The target is a DUF2262 domain-containing protein from Erysipelotrichaceae, possibly just one domain of it: MIKLNEIQAKYGEYLVDEEKLKDLLVKPKPKTVWDLKDGDEYWHISTINNNNYATWNGNAWDLAIRENGNAFLTYDEAKFELERRKCEAIMLKYGRRLFKYKQNNFFIKYDHRNDCIGIEYWIEIQYQGTIYFDSEELAQKAIDEIGEERLKKYVFRVEE

The starting design is a 64-residue minibinder: MSEEDKEFIDGVLSGLLEQIMRTELKYALAPDGDSEEGQAQKQAEIDLLRIHATKAILRYLANN

Predicted starting complex, target first:
């Protein structure tokens, strides 16, 4: 991809077919949803779990969607996050976000060395964003209902 | 047409409908939204939304 100022430096004496030039121009894409500007496309997850296309125009809906972490630059990112949220909901069916100091707080882990899903617990150490279970059995129920391949892919984002 | 293609296209169309409804509401609530000028601007915004959605679908089909 080459910028227009580089083209001007090399070809500034040439004439350009304006219709063909319009077809060649590529607007710089936003790097994050916080770079979205009027006219940029994005995706969000609807209340009925559709991955909806939208065009940014800076209105209250656009701002709220982004603020809630529900805006995505691509369809695939929105689709992936929806599946992650489904896994999270099942973990919360059997578990809790609250850490209970000096009690067993079981959580699901991924062991990269052995390529396996496991269960561990902490009593005094809390990790950001972790869902905890009162027992190993409850954590295992979540693993069984979600499936190890979905956990690996969507929760732990393990690349194949 | 694959199920994945249907889901993508449904997402574009659902998003288009959603944005059209928001645009209708914007002009229904605007002080001069019912004027000839307000309605012309509303339709221009809706036309642009339809163009964007059409391009998104065409781009997807060309790449898949």
């Amino acid at each position: 991809m080459i910028k227009l100022n580089e083209i001007q430096a090399k070809y500034g004496e040439y004439l350009v077919d304006e219709e063909k030039l319009k077809d060649l121009l590529v607007k710089p894409k936003p790097k994050t949803v916080w770079d979205l500007k009027d006219g940029d496309e994005y995706w969000h997850i609807s209340t009925i779990n559709n991955n909806n296309y939208a065009t940014w125009n800076g209105n209250a809906w656009d701002l709220a969607i982004r603020e809630n972490g529900n805006a995505f630059l691509t369809y695939d990112e929105a689709k992936f996050e929806l599946e992650r949220r489904k896994c999270e909901a099942i973990m919360l069916k059997y578990g809790r976000r609250l850490f209970k100091y000096k009690q067993n707080n079981f959580f699901i882990k991924y062991d990269h060395r052995n390529d396996c899903i496991g269960i561990e617990y902490w009593i005094e150490i809390q990790y950001q964003g972790t869902i905890y279970f009162d027992s190993e059995e409850l954590a295992q129920k979540a693993i069984d209902e979600i499936g190890e391949e979905r956990l690996k892919k969507y929760v732990f984002r393990v690349e194949e | 047409m694959s199920e994945e293609d249907k889901e993508f296209i449904d997402g574009v169309l659902s998003g288009l409908l959603e944005q059209i409804m928001r645009t209708e509401l914007k002009y229904a609530l605007a002080p001069d939204g019912d004027s000839e000028e307000g309605q012309a601007q509303k339709q221009a915004e809706i036309d642009l939304l339809r163009i964007h959605a059409t391009k998104a679908i065409l781009r997807y089909l060309a790449n898949n």

The site is a patch of target strands carrying Trp43, Tyr53 and Thr55, flanked by helices that present Trp61, Tyr75 and Lys79. On binder helix 1, Phe8 and Val12 rest on target aromatics, Gly11 makes a backbone hydrogen bond with target Tyr53, and Glu4, Glu18, Gln19 and Arg22 extend the contact. Helix 2 contributes His52, Ala56 and Arg59. The structures here are computed models, and every binding effect is a prediction rather than a measurement.

## Trial 1: S14T+A56W

Following S14T+A56W, the binder is predicted to bind much more weakly, so the start remains the working design. Its Ser14 only grazes target Asn50 and Asn52, while Ala56 sits against target Tyr53. The mutant cannot be placed reliably. An indole probably overfills the alanine's space, though the two mutations aren't separated.

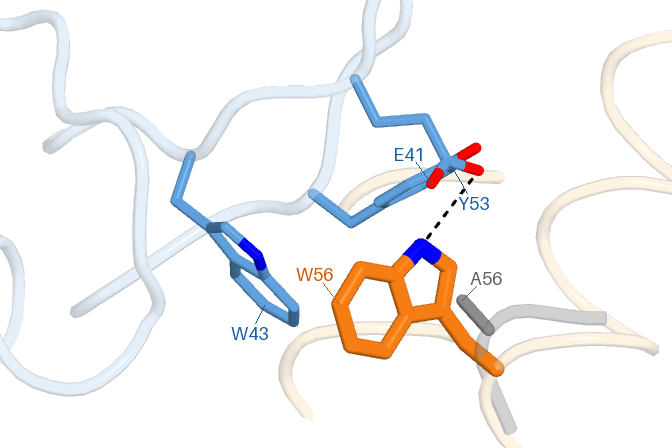
A56W, with the old side chain gray, the new one orange, and target Glu41, Trp43 and Tyr53 blue. Throughout, dashed lines are the polar contacts of just the one model drawn; the description keeps to bonds found in a majority of the models.

## Trial 2: A53R

With A53R, the complex is expected to form far less readily. Binder Ala53, on helix 2, just brushes target Tyr53, and the arginine version has no convincing bound arrangement. There may be no room here for a long, charged side chain.

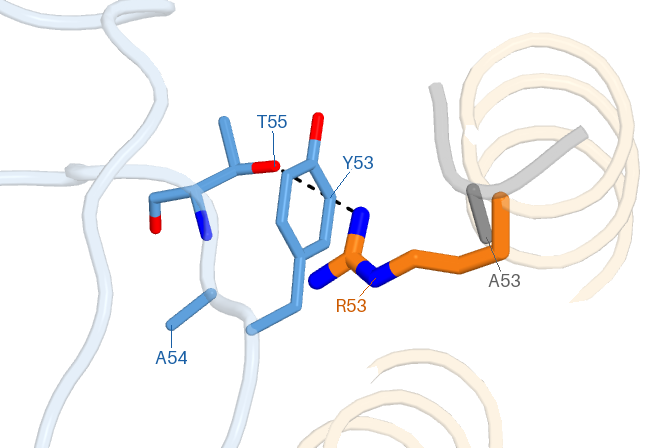
A53R beside target Tyr53, Ala54 and Thr55.

## Trial 3: R22V+L49V

R22V+L49V is predicted to be detrimental to binding. Valine at binder position 22 still meets target Trp61, but shortening Leu49 removes a glancing contact with target Thr55. A new hydrogen bond from binder Ser14 to target Asn50 doesn't compensate. Valine's modest helix propensity could matter at either position.

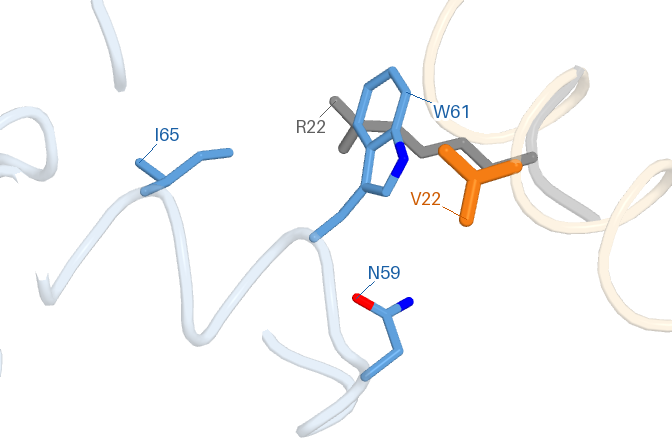
R22V with target Asn59, Trp61 and Ile65.

## Trial 4: F8I+G11D

Next is F8I+G11D, which gives a looser predicted binder than the working design. Binder Ile8 keeps the phenylalanine's partners, target Trp43 and Tyr75. Asp11 retains the backbone bond, adds contact with target Asn51 and hydrogen-bonds to Tyr75. These contacts don't explain the loss; giving up an aromatic ring or partly burying a carboxylate might.

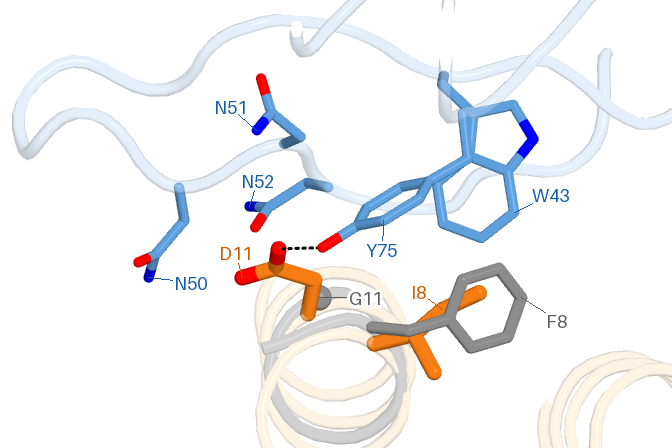
F8I+G11D among target Trp43, Asn50, Asn51, Asn52 and Tyr75.

## Trial 5: R22Q

Introducing R22Q raises predicted binding, and this becomes the working design. Glutamine lies against target Trp61 as arginine does, and binder Gln19, a turn away, gains a further hydrogen bond to target Thr55. A shorter, neutral side chain may let this stretch of helix settle more comfortably.

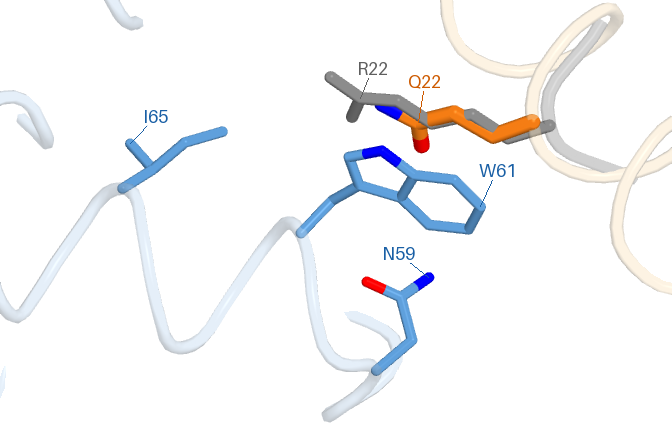
R22Q near target Asn59, Trp61 and Ile65.

## Trial 6: H52K+R59A

After H52K+R59A, modelled binding is weaker. Binder position 52 trades its packing against target Thr55 for hydrogen bonds to target Gly39 and Tyr53. Ala59 cannot make arginine's salt bridge with target Glu41, and binder Gln19 loses its extra bond. The missing charge pair is a plausible cause, but it isn't tested alone.

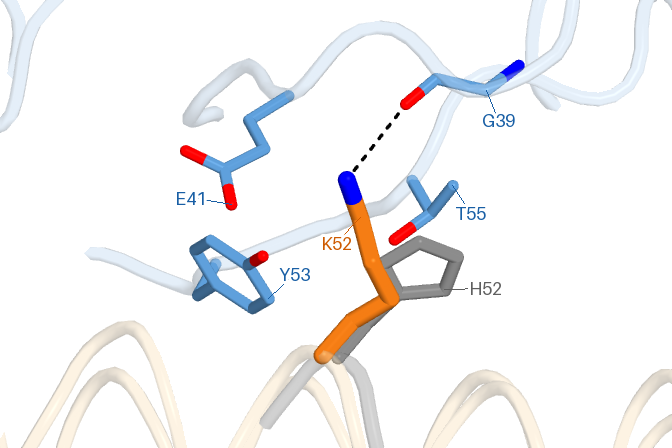
H52K with target Gly39, Glu41, Tyr53 and Thr55.

## Trial 7: V12S+A56M

Upon V12S+A56M, the complex is predicted to form much less readily. In the working design, Val12 nestles against target Trp43 and Tyr53, and binder Ala56 meets that same tyrosine. The mutant yields no trustworthy placement. Serine may be too polar for this aromatic patch, methionine too bulky, or both.

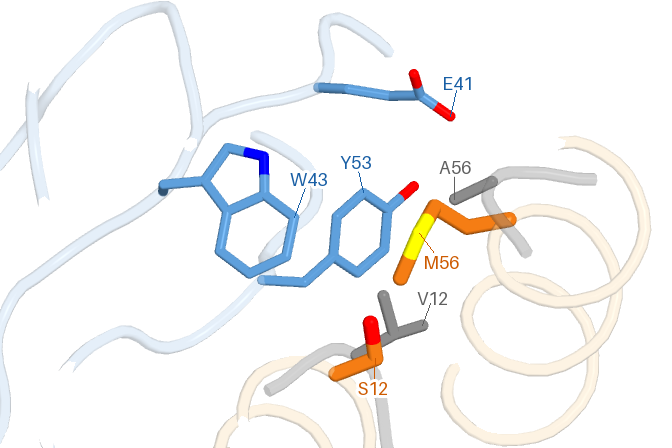
V12S+A56M beside target Glu41, Trp43 and Tyr53.

## Trial 8: Q19M+Q22R

Applied to the working design, Q19M+Q22R is predicted to harm binding. Binder Met19 touches target Tyr53 and Ala54 but cannot reproduce glutamine's hydrogen bonds to target Thr55. Arg22 stays on target Trp61. Since that reversal undoes trial 5, methionine's own share of the loss is uncertain.

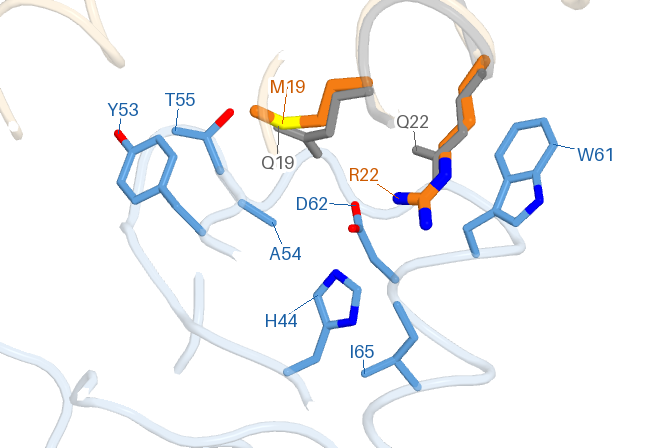
Q19M+Q22R with target residues including Tyr53, Ala54, Thr55 and Trp61.

## Trial 9: S14A+E18D

Here the pair is S14A+E18D, and the computed result is a looser binder. Binder position 14 skims target Asn50 and Asn52 either way. Glu18 in the working design hydrogen-bonds to target His44 and Asn52, whereas aspartate keeps only Asn52. One methylene shorter, it probably cannot reach the histidine.

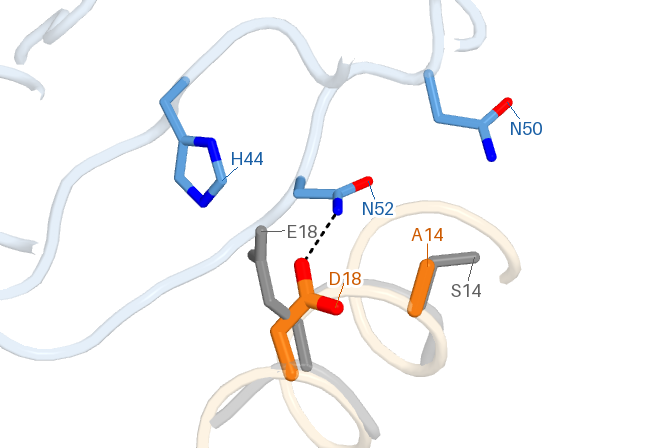
S14A+E18D near target His44, Asn50 and Asn52.

## Trial 10: L16M+E18D

Introducing L16M+E18D lowers predicted binding. Leucine and methionine at binder position 16 both make only marginal contact with target Tyr53. Asp18 again misses target His44, and a regained salt bridge between binder Glu4 and target Lys79 doesn't rescue it. Two losses sharing E18D point toward glutamate's reach, without proving it.

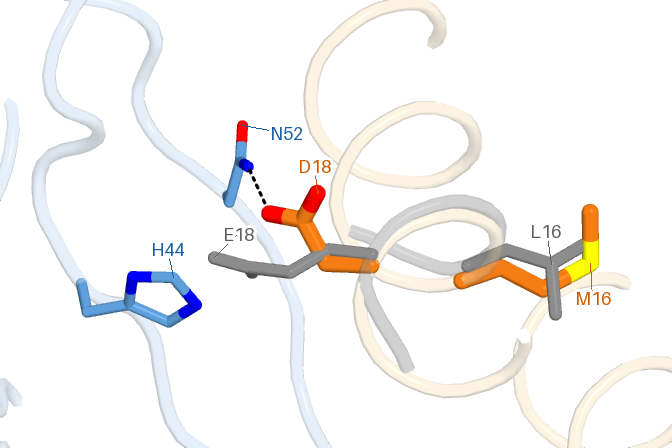
L16M+E18D with target His44 and Asn52.

## Trial 11: L25K

Following L25K, the design is expected to bind far more weakly. Binder Leu25, late in helix 1, leans on target Trp61, and with lysine there is no dependable model of the complex. The likely trouble is exchanging a hydrophobic partner of the indole for a charged one.

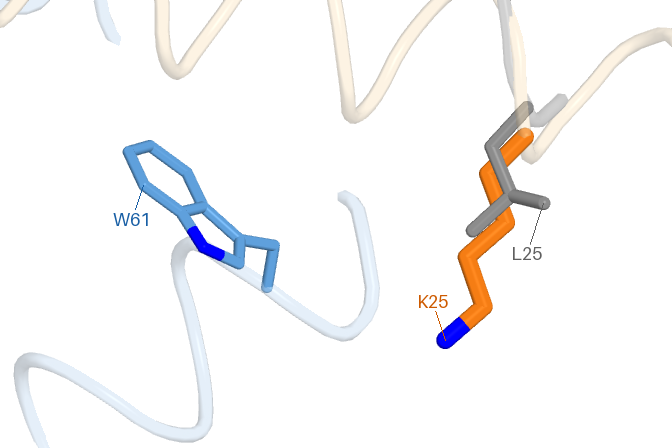
L25K next to target Trp61.

## Trial 12: D10Q+V12L

With D10Q+V12L, the modelled complex forms far less readily. Binder Asp10 has no persistent partner, while Gln10 hydrogen-bonds to target Asn50; Leu12 keeps valine's contacts with target Trp43 and Tyr53. Nothing there accounts for so large a drop. Leucine may crowd the aromatics, which with trial 7 would suggest a position particular about both size and polarity.

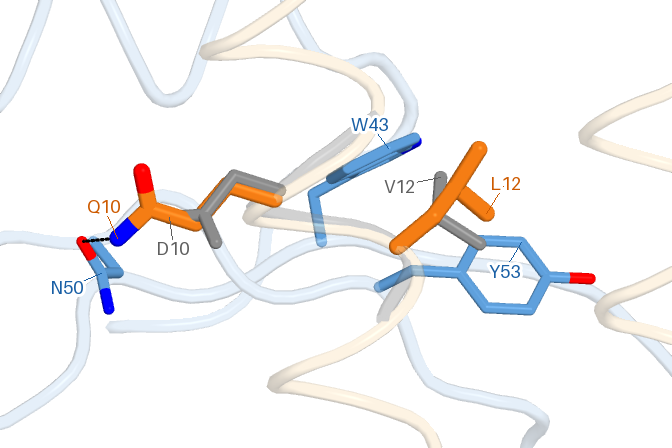
D10Q+V12L beside target Trp43, Asn50 and Tyr53.

## Trial 13: E7F+Q22L

E7F+Q22L is predicted to be highly detrimental. Binder Glu7 sits at the fringe of target Tyr75 and Lys79, and Gln22 lies on target Trp61. The mutant finds no reliable binding mode, so the contacts can't say whether losing the acid near the lysine or the amide near the tryptophan matters more.

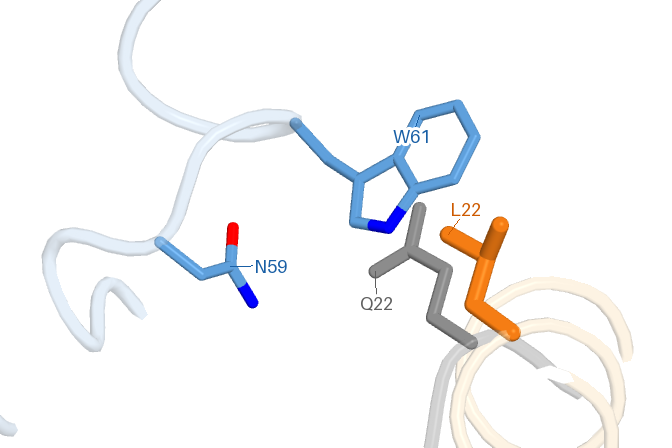
Q22L with target Asn59 and Trp61.

## Trial 14: H52R+A56P

Now comes H52R+A56P, giving a tighter predicted binder that becomes the working design. Binder Arg52 keeps histidine's contact with target Thr55 and adds a backbone hydrogen bond to target Tyr53, on which Pro56 rests as alanine does. Elsewhere, binder Glu4 pairs with target Lys79 and binder Asp10 bonds to target Asn50. Proline is usually awkward in a helix, but its compact ring may suit the tyrosine where tryptophan and methionine seem too large. The credit belongs to the pair.

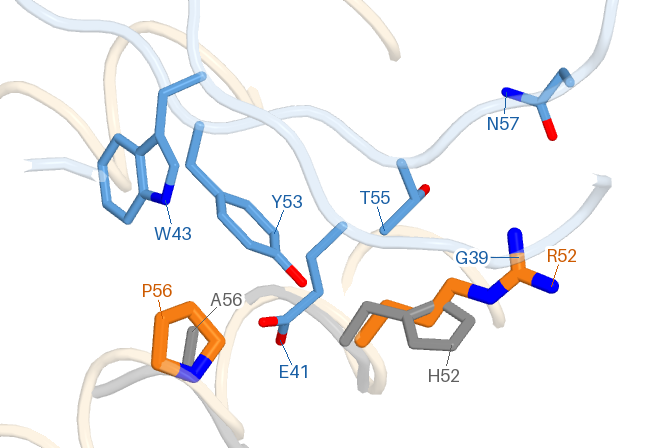
H52R+A56P among target residues including Glu41, Trp43, Tyr53 and Thr55.

## Trial 15: Q22R

Introducing Q22R lowers computed binding. Both side chains contact target Trp61, while target Asn50 switches its hydrogen bond from binder Asp10 to Ser14. That exchange explains little, but the result agrees with trial 5: glutamine is favored over arginine in both backgrounds.

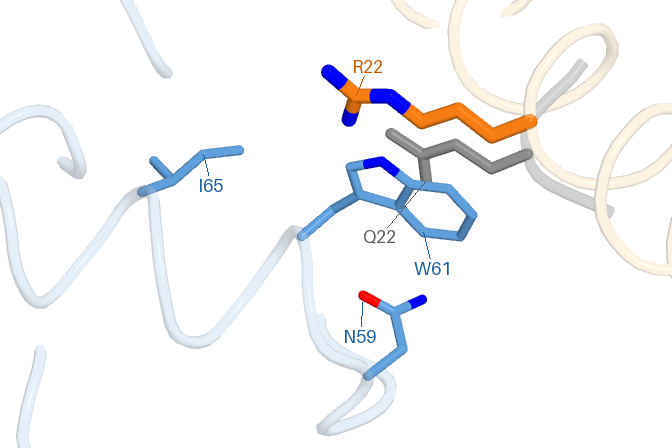
Q22R beside target Asn59, Trp61 and Ile65.

## Trial 16: G38A

Following G38A, the binder is predicted to bind about as strongly as before, and the mutation isn't kept. Neither residue at this helix 2 position makes lasting contact with the target, which fits a neutral result.

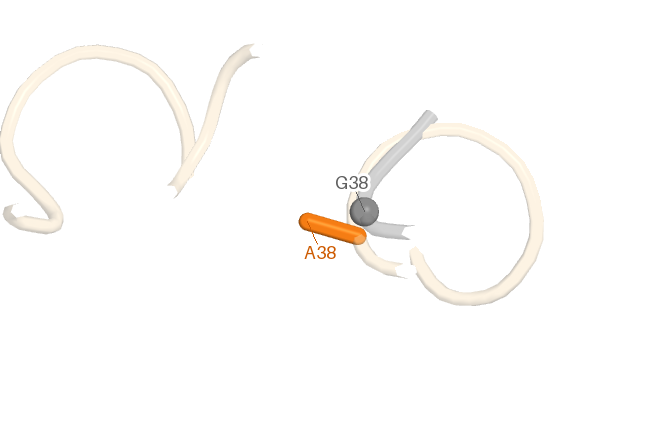
G38A, with no target residue close enough to draw.

## Trial 17: K26M+R50E

Upon K26M+R50E, the complex is expected to form more readily, and both mutations are kept. Binder Lys26 has no stable partner, but methionine reaches target Trp61. Binder Arg52 gains a hydrogen bond to target Thr55, and Ser14 replaces Asp10 in bonding to target Asn50. Extra hydrophobic cover for the indole is the natural explanation, although Glu50, which like Arg50 holds no steady target contact, could help indirectly.

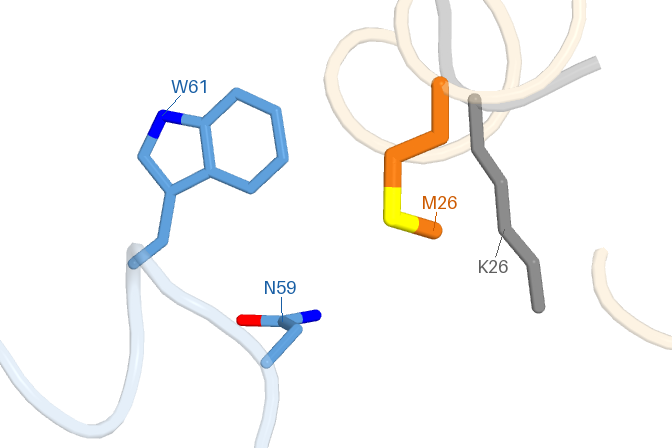
K26M near target Asn59 and Trp61.

## The final design

The best design comes from trial 17, carries R22Q+K26M+R50E+H52R+A56P, and is predicted to bind far better than the start: MSEEDKEFIDGVLSGLLEQIMQTELMYALAPDGDSEEGQAQKQAEIDLLEIRATKPILRYLANN

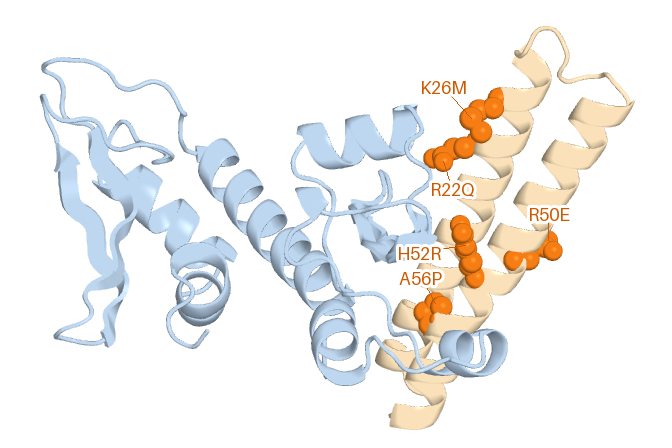
The final complex, with the target pale blue, the binder pale orange, and side chains that differ from the start as orange spheres.

## What this target wants

The predictions favor closely fitted nonpolar groups on two aromatic patches. Target Trp43, Tyr53 and Tyr75 take an aromatic at binder position 8 and compact residues at 12 and 56, with Gly11 bonding backbone to backbone and Ala53 staying small. Target Trp61 takes neutral Gln22 alongside hydrophobic Leu25 and Met26.

Around these patches, the favored design uses long polar side chains: binder Glu18 to target His44 and Asn52, binder Gln19 and Arg52 to target Thr55, and salt bridges from binder Glu4 and Arg59 to target Lys79 and Glu41, respectively.

Single mutations argue against arginine at binder positions 22 and 53 and lysine at 25. More tentatively, because the evidence comes from pairs, the predictions disfavor bulk at 56, serine or leucine at 12, a shorter acid at 18, and removing the polar groups at 19 and 59.